The site on this target, a Streptomyces transcriptional regulator (possibly just one domain of it), posed a mixed chemical problem. Nonpolar side chains on its helices lay among charged and polar ones, many of them acidic, so a binder had to cover greasy surface without burying charges unpaired. The binding outcomes and structures described here were computational estimates, and none was measured.

Target sequence: MSSASDAVGLRRARFARRLPATLAALAGPHHGAVSLPLHLAWSGLREFDLDHPRLRMSCYRIALAEGSHDDLVEYLNRDLILAMWPILRTLISRDIRDVWENAFGELKELDD

The starting binder was a 123-residue nanobody: QVQLVETGGGLVQAGGSLRLSCAASGSTNILYATGWFRQAPGKEREFVATISIFRGSTYYADSVKGRFTISRDNGKNMVYLQMHSLKPEDTAIYYCAANRGKRRFTVERYDYWGQGTQVTVSS

A model of the two together, with the target as the first chain:
Amino acid sequence: MSSASDAVGLRRARFARRLPATLAALAGPHHGAVSLPLHLAWSGLREFDLDHPRLRMSCYRIALAEGSHDDLVEYLNRDLILAMWPILRTLISRDIRDVWENAFGELKELDD
Amino acid sequence: QVQLVETGGGLVQAGGSLRLSCAASGSTNILYATGWFRQAPGKEREFVATISIFRGSTYYADSVKGRFTISRDNGKNMVYLQMHSLKPEDTAIYYCAANRGKRRFTVERYDYWGQGTQVTVSS
């Protein structure tokens, strides 16, 4: 049996296990078209043009919400996540946001 | 992979106005901020103004506050520096720069640089 706080802690621990070791490990594409694998693209949209701001943001929101460690490393890019984070952090769940910001001080140093 | 090209420099009388433009091309979606720096003869390159790409937040050096305005277009490929009430001490080569990091007030934080455009303010 677990309390509500135990359930939150387990969920955040599962998110934390998906994190890359550093943001530099995120060496995915920073431009052009990306095809997400079917386990991430269950809504039907698989193709994302990273040169289109709305599609780039959608791609990143999906990967952060649903991606395994290997998905994050393969599809996310360090420079893109830093550039988009001021907006992206408002579009993802608080648990995901807090886990990433607690792990990577670079995300908390944004000055917007 | 990112190219920056400045235009709009020239000769102007004290009290006059100029508008500098910076066109960015290449992999511009990795950029966090664009800034303007300037270098007068015999002096170090110094910060003038910066604007962040997503939020559009701006900062200015004290020497230009109230006289200069940095802005960008909706496509985020153009950044402008509108200069008013120009003084002879504003004479310098003006550089457009762009970075991939958060801090944006020093030369060391900028990864990409344009060639510079001369601004000369006569008395």
């Amino acid at each position: 049996m677990s309390s509500a706080s135990d359930a939150v802690g387990l969920r955040r621990a599962r998110f934390a296990r998906r994190l890359p070791a550093t943001l530099a490990a995120l060496a995915g594409p920073h431009h052009g078209a990306v095809s997400l694998p079917l386990h991430l693209a269950w809504s039907g949209l698989r193709e994302f043009d990273l040169d289109h701001p709305r599609l780039r943001m959608s791609c990143y929101r999906i990967a952060l919400a649903e991606g395994s460690h290997d998905d994050l490393v393969e599809y996310l890019n360090r420079d893109l996540i830093l550039a988009m984070w001021p907006i992206l952090r408002t579009l993802i769940s608080r648990d995901i946001r807090d886990v990433w910001e607690n792990a990577f001080g670079e995300l908390k140093e944004l000055d917007d | 992979q990112v190219q920056l090209v400045e235009t709009g420099g020239g000769l102007v009388q004290a009290g006059g106005s100029l508008r500098l433009s910076c066109a960015a091309s290449g992999s511009t979606n990795i950029l966090y901020a664009t800034g303007w720096f300037r270098q007068a003869p015999g002096k170090e390159r110094e910060f003038v103004a910066t604007i962040s790409i997503f939020r559009g937040s701006t900062y200015y050096a004290d020497s230009v506050k109230g006289r200069f305005t940095i802005s960008r277009d909706n496509g985020k490929n153009m950044v402008y520096l509108q200069m008013h009430s120009l003084k002879p001490e504003d004479t310098a080569i003006y550089y457009c720069a762009a970075n991939r990091g958060k801090r944006r007030f020093t030369v060391e934080r900028y990864d990409y640089w344009g060639q510079g455009t001369q601004v000369t303010v006569s008395s």

Residues were numbered sequentially along each chain, without an antibody numbering scheme. All mutations were in the nanobody's binding loops, CDR1 to CDR3. Each round was built on and compared with the best design so far, called the baseline. The first baseline, the starting nanobody, could not be placed reliably on the target, so its residues had no assignable contacts.

## Round 1

Tyrosine 32 to arginine in CDR1 was paired with serine 52 to asparagine in CDR2. The variant scored below the baseline and was dropped. Trading a ring for a positive charge and enlarging a small polar residue left the binding position unresolved.

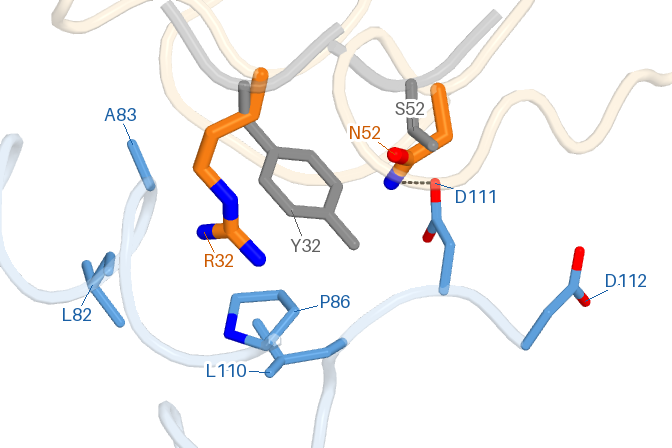
Tyrosine 32 to arginine and serine 52 to asparagine near target Ala83, Pro86 and Asp111, with old side chains gray, new ones orange and target residues blue. In every panel, a dashed line is a polar contact in that particular model; a bond that most other predictions lack is treated as absent in the text.

## Round 2

The mutations were isoleucine 30 to lysine in CDR1 and lysine 102 to phenylalanine in CDR3. Predicted affinity fell. In effect, a charge and a nonpolar group had traded loops, and no dependable interface emerged.

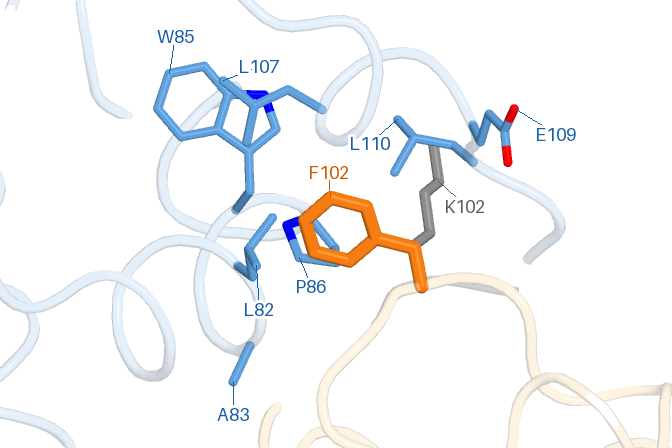
Lysine 102 to phenylalanine near target Trp85, Leu107 and Leu110, with the old binder laid onto the new pose.

## Round 3

Asparagine 29 to glycine and arginine 100 to glycine removed a side chain each from CDR1 and CDR3. The result was predicted to bind more weakly. Glycine may have loosened the loops, but the placement was too uncertain to tell.

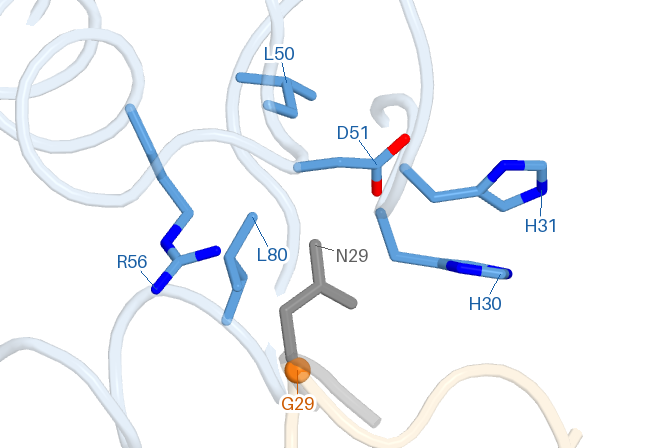
Asparagine 29 to glycine near target His30, Asp51 and Arg56.

## Round 4

Two CDR1 neighbours changed, asparagine 29 to lysine and isoleucine 30 to threonine. This pair scored below the baseline. The loop had gained charge and lost nonpolar surface without finding a clear seat on the target.

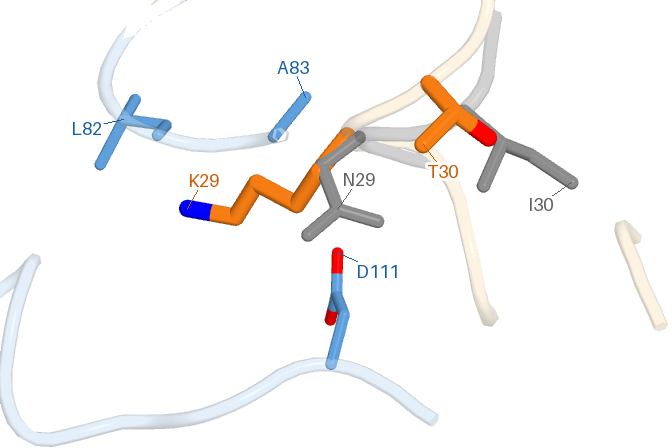
Asparagine 29 to lysine and isoleucine 30 to threonine near target Leu82, Ala83 and Asp111, with the old binder laid onto the new pose.

## Round 5

Isoleucine 30 to threonine was combined with arginine 55 to methionine, which removed a charge from CDR2. Predicted affinity dropped, and no trustworthy contacts were available to explain why.

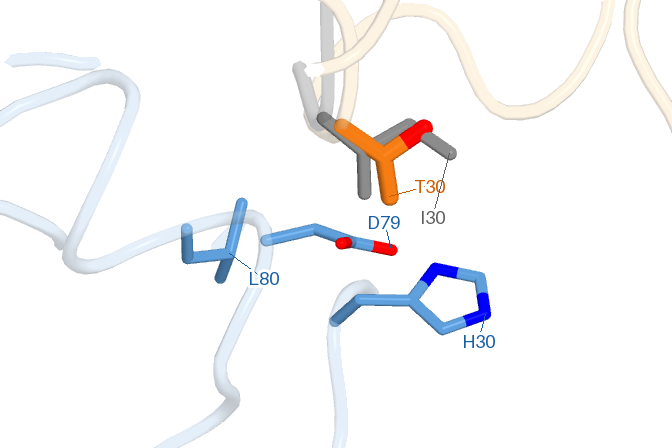
Isoleucine 30 to threonine near target His30, Asp79 and Leu80.

## Round 6

This round made asparagine 29 to serine, tyrosine 32 to phenylalanine and arginine 100 to lysine. The variant was predicted to bind more weakly. Each mutation was chemically conservative, and with the complex still unresolved, none could be singled out.

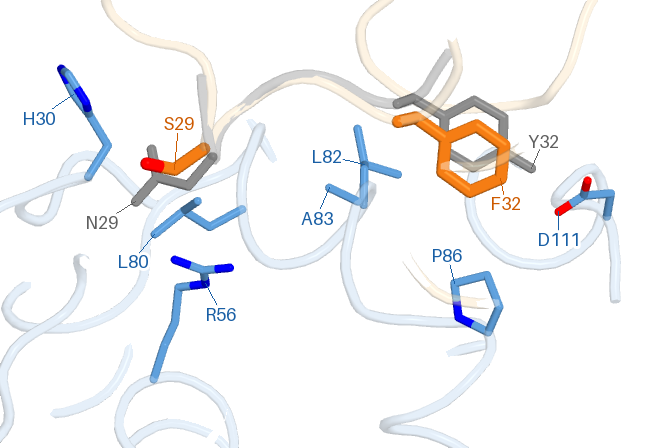
Asparagine 29 to serine and tyrosine 32 to phenylalanine near target His30, Arg56, Ala83 and Pro86.

## Round 7

CDR2 received arginine 55 to phenylalanine and serine 57 to proline. The design scored below the baseline and remained without a reliable placement. Lost charge or proline's constraint on the backbone could have contributed.

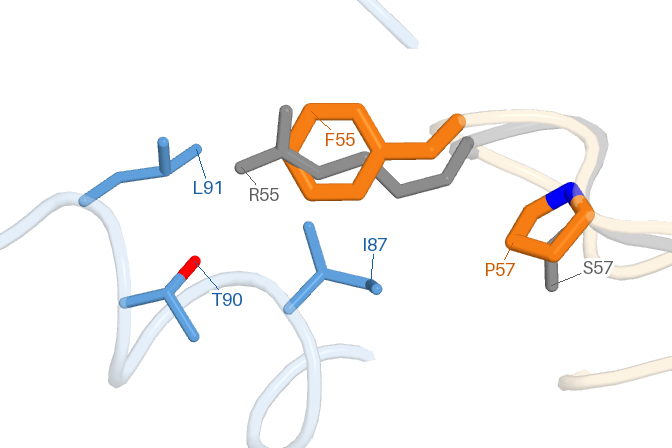
Arginine 55 to phenylalanine and serine 57 to proline near target Ile87, Thr90 and Leu91, with the old binder laid onto the new pose.

## Round 8

Serine 27 to histidine and tyrosine 32 to arginine in CDR1 accompanied arginine 55 to isoleucine in CDR2. Predicted affinity fell. Shifting a positive charge between these loops produced no convincing complex.

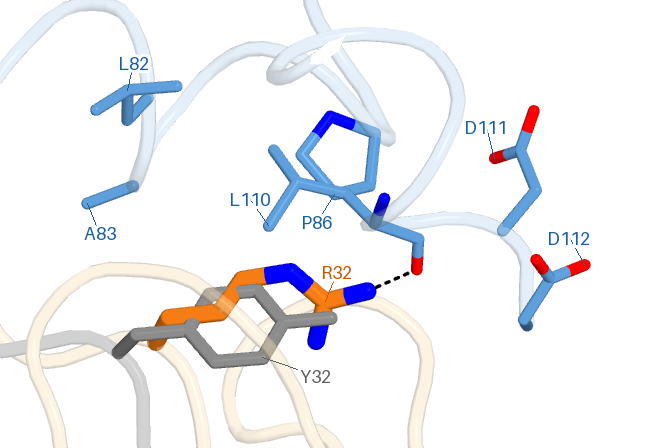
Tyrosine 32 to arginine near target Pro86, Leu110, Asp111 and Asp112.

## Round 9

The mutations were asparagine 29 to valine, phenylalanine 54 to glutamate and arginine 55 to glycine. Weaker binding was predicted. A more negative CDR2 might have suited this acidic site poorly, though the uncertain model could not confirm it.

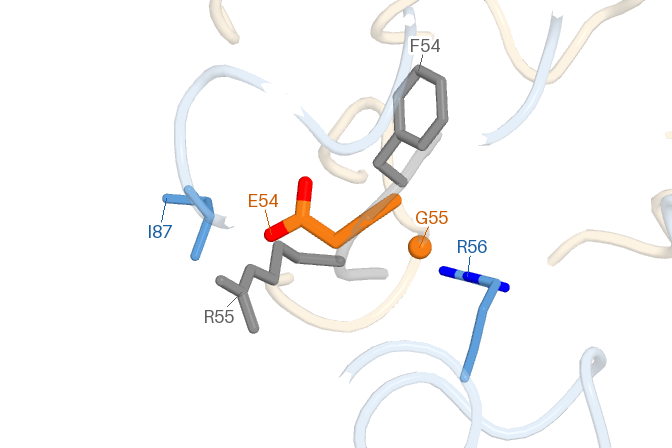
Phenylalanine 54 to glutamate and arginine 55 to glycine near target Arg56 and Ile87, with the old binder laid onto the new pose.

## Round 10

Tyrosine 32 to phenylalanine removed a hydroxyl from CDR1, while lysine 102 to tyrosine put a ring in CDR3. The variant scored below the baseline, with no firm interface from which to read a cause.

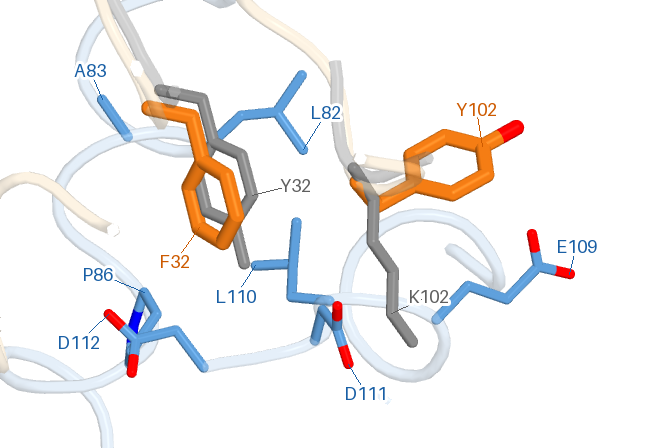
Lysine 102 to tyrosine and tyrosine 32 to phenylalanine near target Pro86, Glu109 and Leu110.

## Round 11

Arginine 55 to lysine in CDR2 and arginine 100 to lysine in CDR3 changed two residues that still had no assignable partners. Predicted affinity rose, and the variant became the baseline.

The nanobody now had a credible position. Its Lys55 rested against target Pro86, while its Lys100 lay along target Asp79 and formed a salt bridge with it. Lysine keeps arginine's charge with a smaller tip, which perhaps fitted more easily. Lys100 had also appeared in round 6, so it did not guarantee a gain, and neither mutation was tested alone.

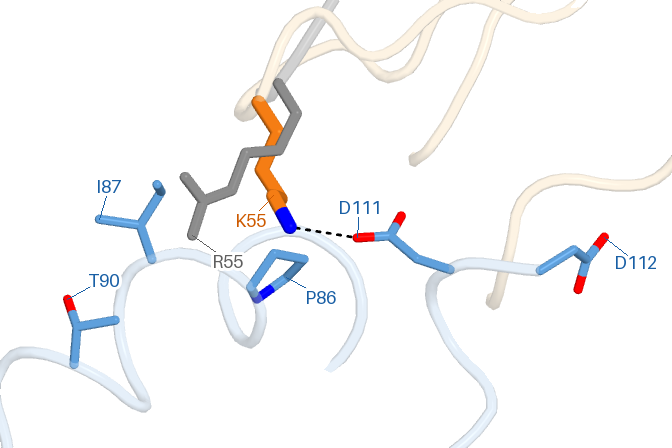
Arginine 55 to lysine near target Pro86, Ile87 and Asp112.

## Round 12

Phenylalanine 54 to alanine removed a CDR2 ring that had contacted target Met57, Ala83, Met84 and Ile87. Arginine 104 to lysine changed a CDR3 residue that only grazed target Asp112. The variant scored far above the baseline and replaced it.

The nanobody's Ala54 just brushed target Ala83, Pro86 and Ile87, and its Lys104 had no lasting partner. These sparser contacts did not explain the gain. The rigid ring may have hindered the loop's seating, or the mutation at 104 may have been responsible.

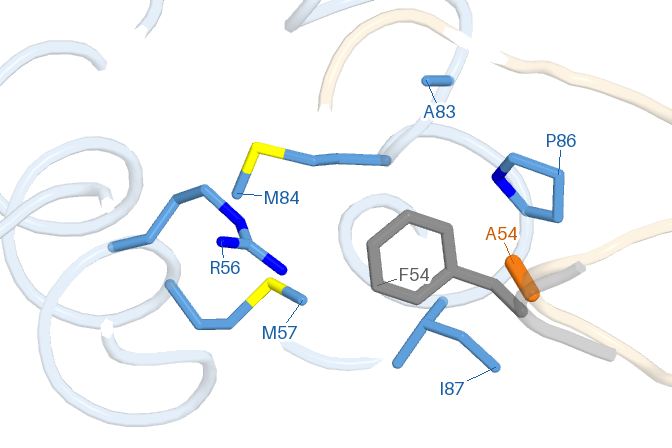
Phenylalanine 54 to alanine near target Met57, Ala83, Met84 and Ile87.

## Round 13

Tyrosine 32 to phenylalanine altered a CDR1 ring lying against target Pro86 and Leu110. Serine 52 to isoleucine changed a CDR2 residue with no consistent target contact. The design was predicted to bind more tightly and was carried forward.

Both new side chains made only light contact, Phe32 with target Leu82, Ala83 and Pro86, and Ile52 with target Pro86. In CDR3, Lys102 lost its salt bridge to target Glu109 and its contact with Leu110. The nanobody's Arg103 took up packing against both and hydrogen-bonded to the backbone of target Glu106. The gain may have come from this rearrangement more than from either new side chain directly.

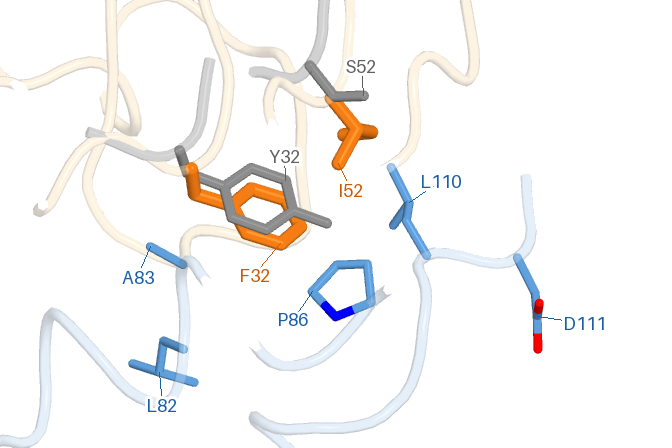
Tyrosine 32 to phenylalanine and serine 52 to isoleucine near target Leu82, Ala83, Pro86 and Leu110.

## Round 14

This round combined alanine 54 to glutamate, arginine 103 to glutamate and phenylalanine 105 to tryptophan. In the baseline, Ala54 sat against target Pro86 and Phe105 against target Leu110. Arg103 bonded to the target's Glu106 backbone and lay across its Leu107, Glu109 and Leu110. Predicted affinity fell sharply.

The variant had no reliable placement. One new acid would have faced nonpolar surface and the other an already acidic stretch, both plausible penalties, although the bulkier ring could also have mattered.

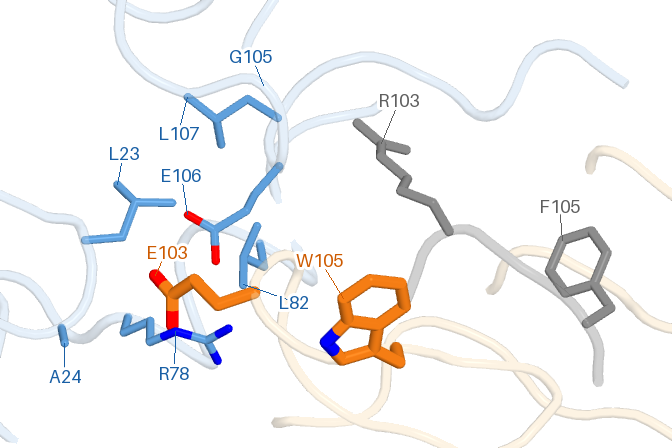
Arginine 103 to glutamate and phenylalanine 105 to tryptophan near target Arg78, Leu82, Glu106 and Leu107, with the variant laid onto the earlier design's pose.

## Round 15

Isoleucine 30 to leucine reshaped a CDR1 side chain touching target His30 and Asp79. Phenylalanine 105 to histidine changed the CDR3 ring beside target Leu110. The pair scored far below the baseline.

The nanobody's Leu30 kept both contacts and added target Leu80. Its His105, however, held no steady contact, and its Arg103 lost the bond to the target's Glu106 backbone and the packing with Glu109. This suggested that the smaller, more polar ring had unsettled CDR3, though the leucine could not be ruled out.

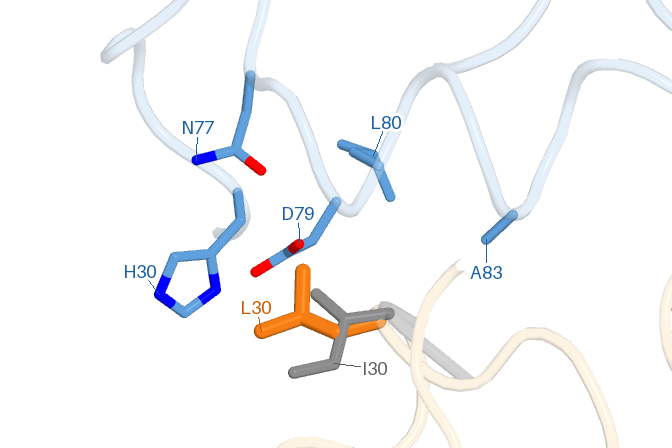
Isoleucine 30 to leucine near target His30, Asp79 and Leu80.

## Round 16

Serine 57 to tyrosine, at a CDR2 position without a steady partner, joined arginine 103 to aspartate and phenylalanine 105 to tyrosine. Arg103 had engaged target Glu106, Leu107, Glu109 and Leu110, and Phe105 had shared Leu110. Much weaker binding was predicted.

The complex again became uncertain. As in round 14, an acid at 103 was a likely cause, since aspartate would repel nearby glutamates and cannot donate arginine's side-chain hydrogen bonds. Both rounds also changed Phe105, so the effects could not be separated.

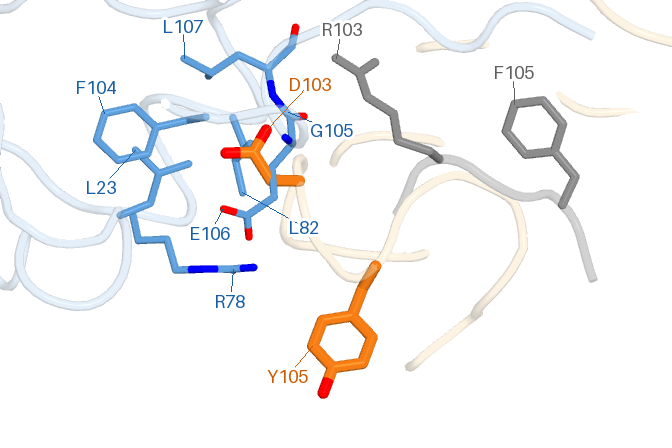
Arginine 103 to aspartate and phenylalanine 105 to tyrosine near target Arg78, Leu82, Glu106 and Leu107, with the variant laid onto the earlier design's pose.

## Round 17

CDR1 received isoleucine 30 to threonine, leucine 31 to threonine and phenylalanine 32 to isoleucine. Ile30 had pressed against target His30 and Asp79. Leu31 had skimmed target Ala83, and Phe32 target Leu82, Ala83 and Pro86. Predicted affinity dropped steeply.

No dependable pose remained. Shrinking three consecutive nonpolar side chains probably removed surface that covered the target helix or supported the loop's shape.

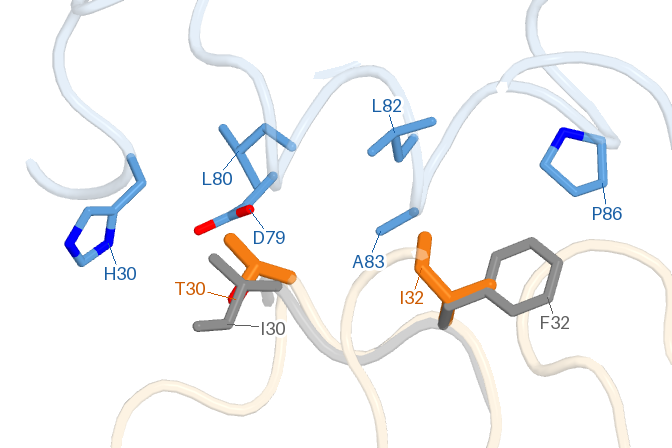
Phenylalanine 32 to isoleucine and isoleucine 30 to threonine near target His30, Asp79, Ala83 and Pro86, with the variant laid onto the earlier design's pose.

## Round 18

The mutations were phenylalanine 32 to tyrosine, alanine 54 to isoleucine and lysine 102 to histidine. Phe32 had lightly touched target Leu82, Ala83 and Pro86, Ala54 had rested on target Pro86, and Lys102 had no regular partner. The variant scored above the baseline and took its place.

The restored Tyr32 packed against target Ala83, Pro86 and Leu110. Ile54 spread over target Met84, Pro86 and Ile87, while His102 grazed target Leu110. The nanobody's Tyr59 gained a hydrogen bond to target Asp112, and its Arg103 exchanged the target's Glu106 backbone for that of Leu110 and Asp111. Isoleucine may have filled the nonpolar patch better than alanine without phenylalanine's bulk, but the three mutations shared the credit.

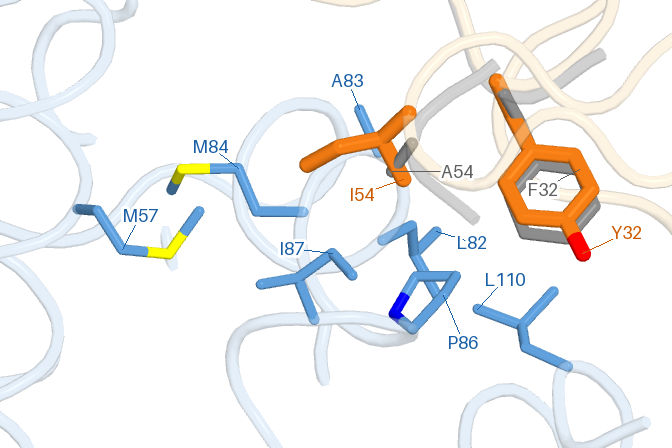
Phenylalanine 32 to tyrosine and alanine 54 to isoleucine near target Ala83, Met84, Pro86, Ile87 and Leu110.

## What the predictions favored

The round 18 design was the best overall, with a confidently modelled interface and predicted binding far tighter than the start. It differed from the starting nanobody in carrying Ile52, Ile54, Lys55, Lys100, His102 and Lys104.

Final sequence: QVQLVETGGGLVQAGGSLRLSCAASGSTNILYATGWFRQAPGKEREFVATIIIIKGSTYYADSVKGRFTISRDNGKNMVYLQMHSLKPEDTAIYYCAANKGHRKFTVERYDYWGQGTQVTVSS

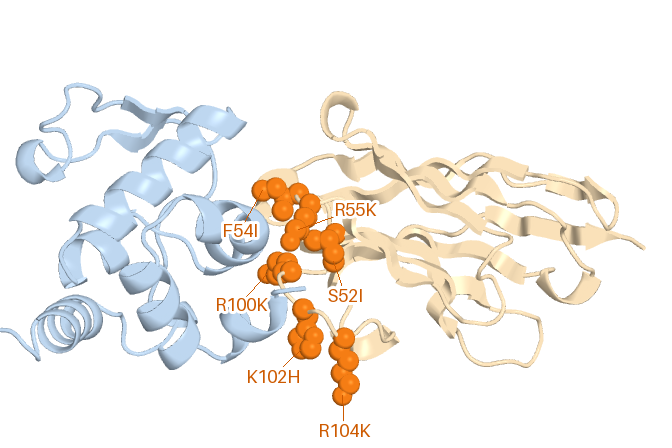
The whole final complex, with the target pale blue, the binder pale orange and side chains that differ from the start as orange spheres.

The predictions favored nonpolar cover for the target's Ala83, Met84, Pro86, Ile87 and Leu110, supplied by an aromatic ring at nanobody position 32 and a medium-sized aliphatic side chain at 54. Around that patch they favored positive charges and hydrogen-bond donors. The nanobody's Lys100 paired with target Asp79. Its Lys55 and Arg103 formed salt bridges with target Asp112, which also accepted hydrogen bonds from its Ser57 and Tyr59.

In CDR1, the small polar Asn29 hydrogen-bonded to target Asp51 and Arg56 and to the backbones of target His30 and Leu50. Beside it, the nanobody's branched Ile30 packed against target His30 and Asp79. Every variant that changed either residue scored below its baseline.

Because mutations always came in groups, the warnings applied to combinations. The predictions argued against designs with acids at nanobody positions 54 or 103, no positive charge at 55, or less nonpolar bulk at 30 to 32. They also favored keeping Phe105, although it was not among the final interface's main contacts.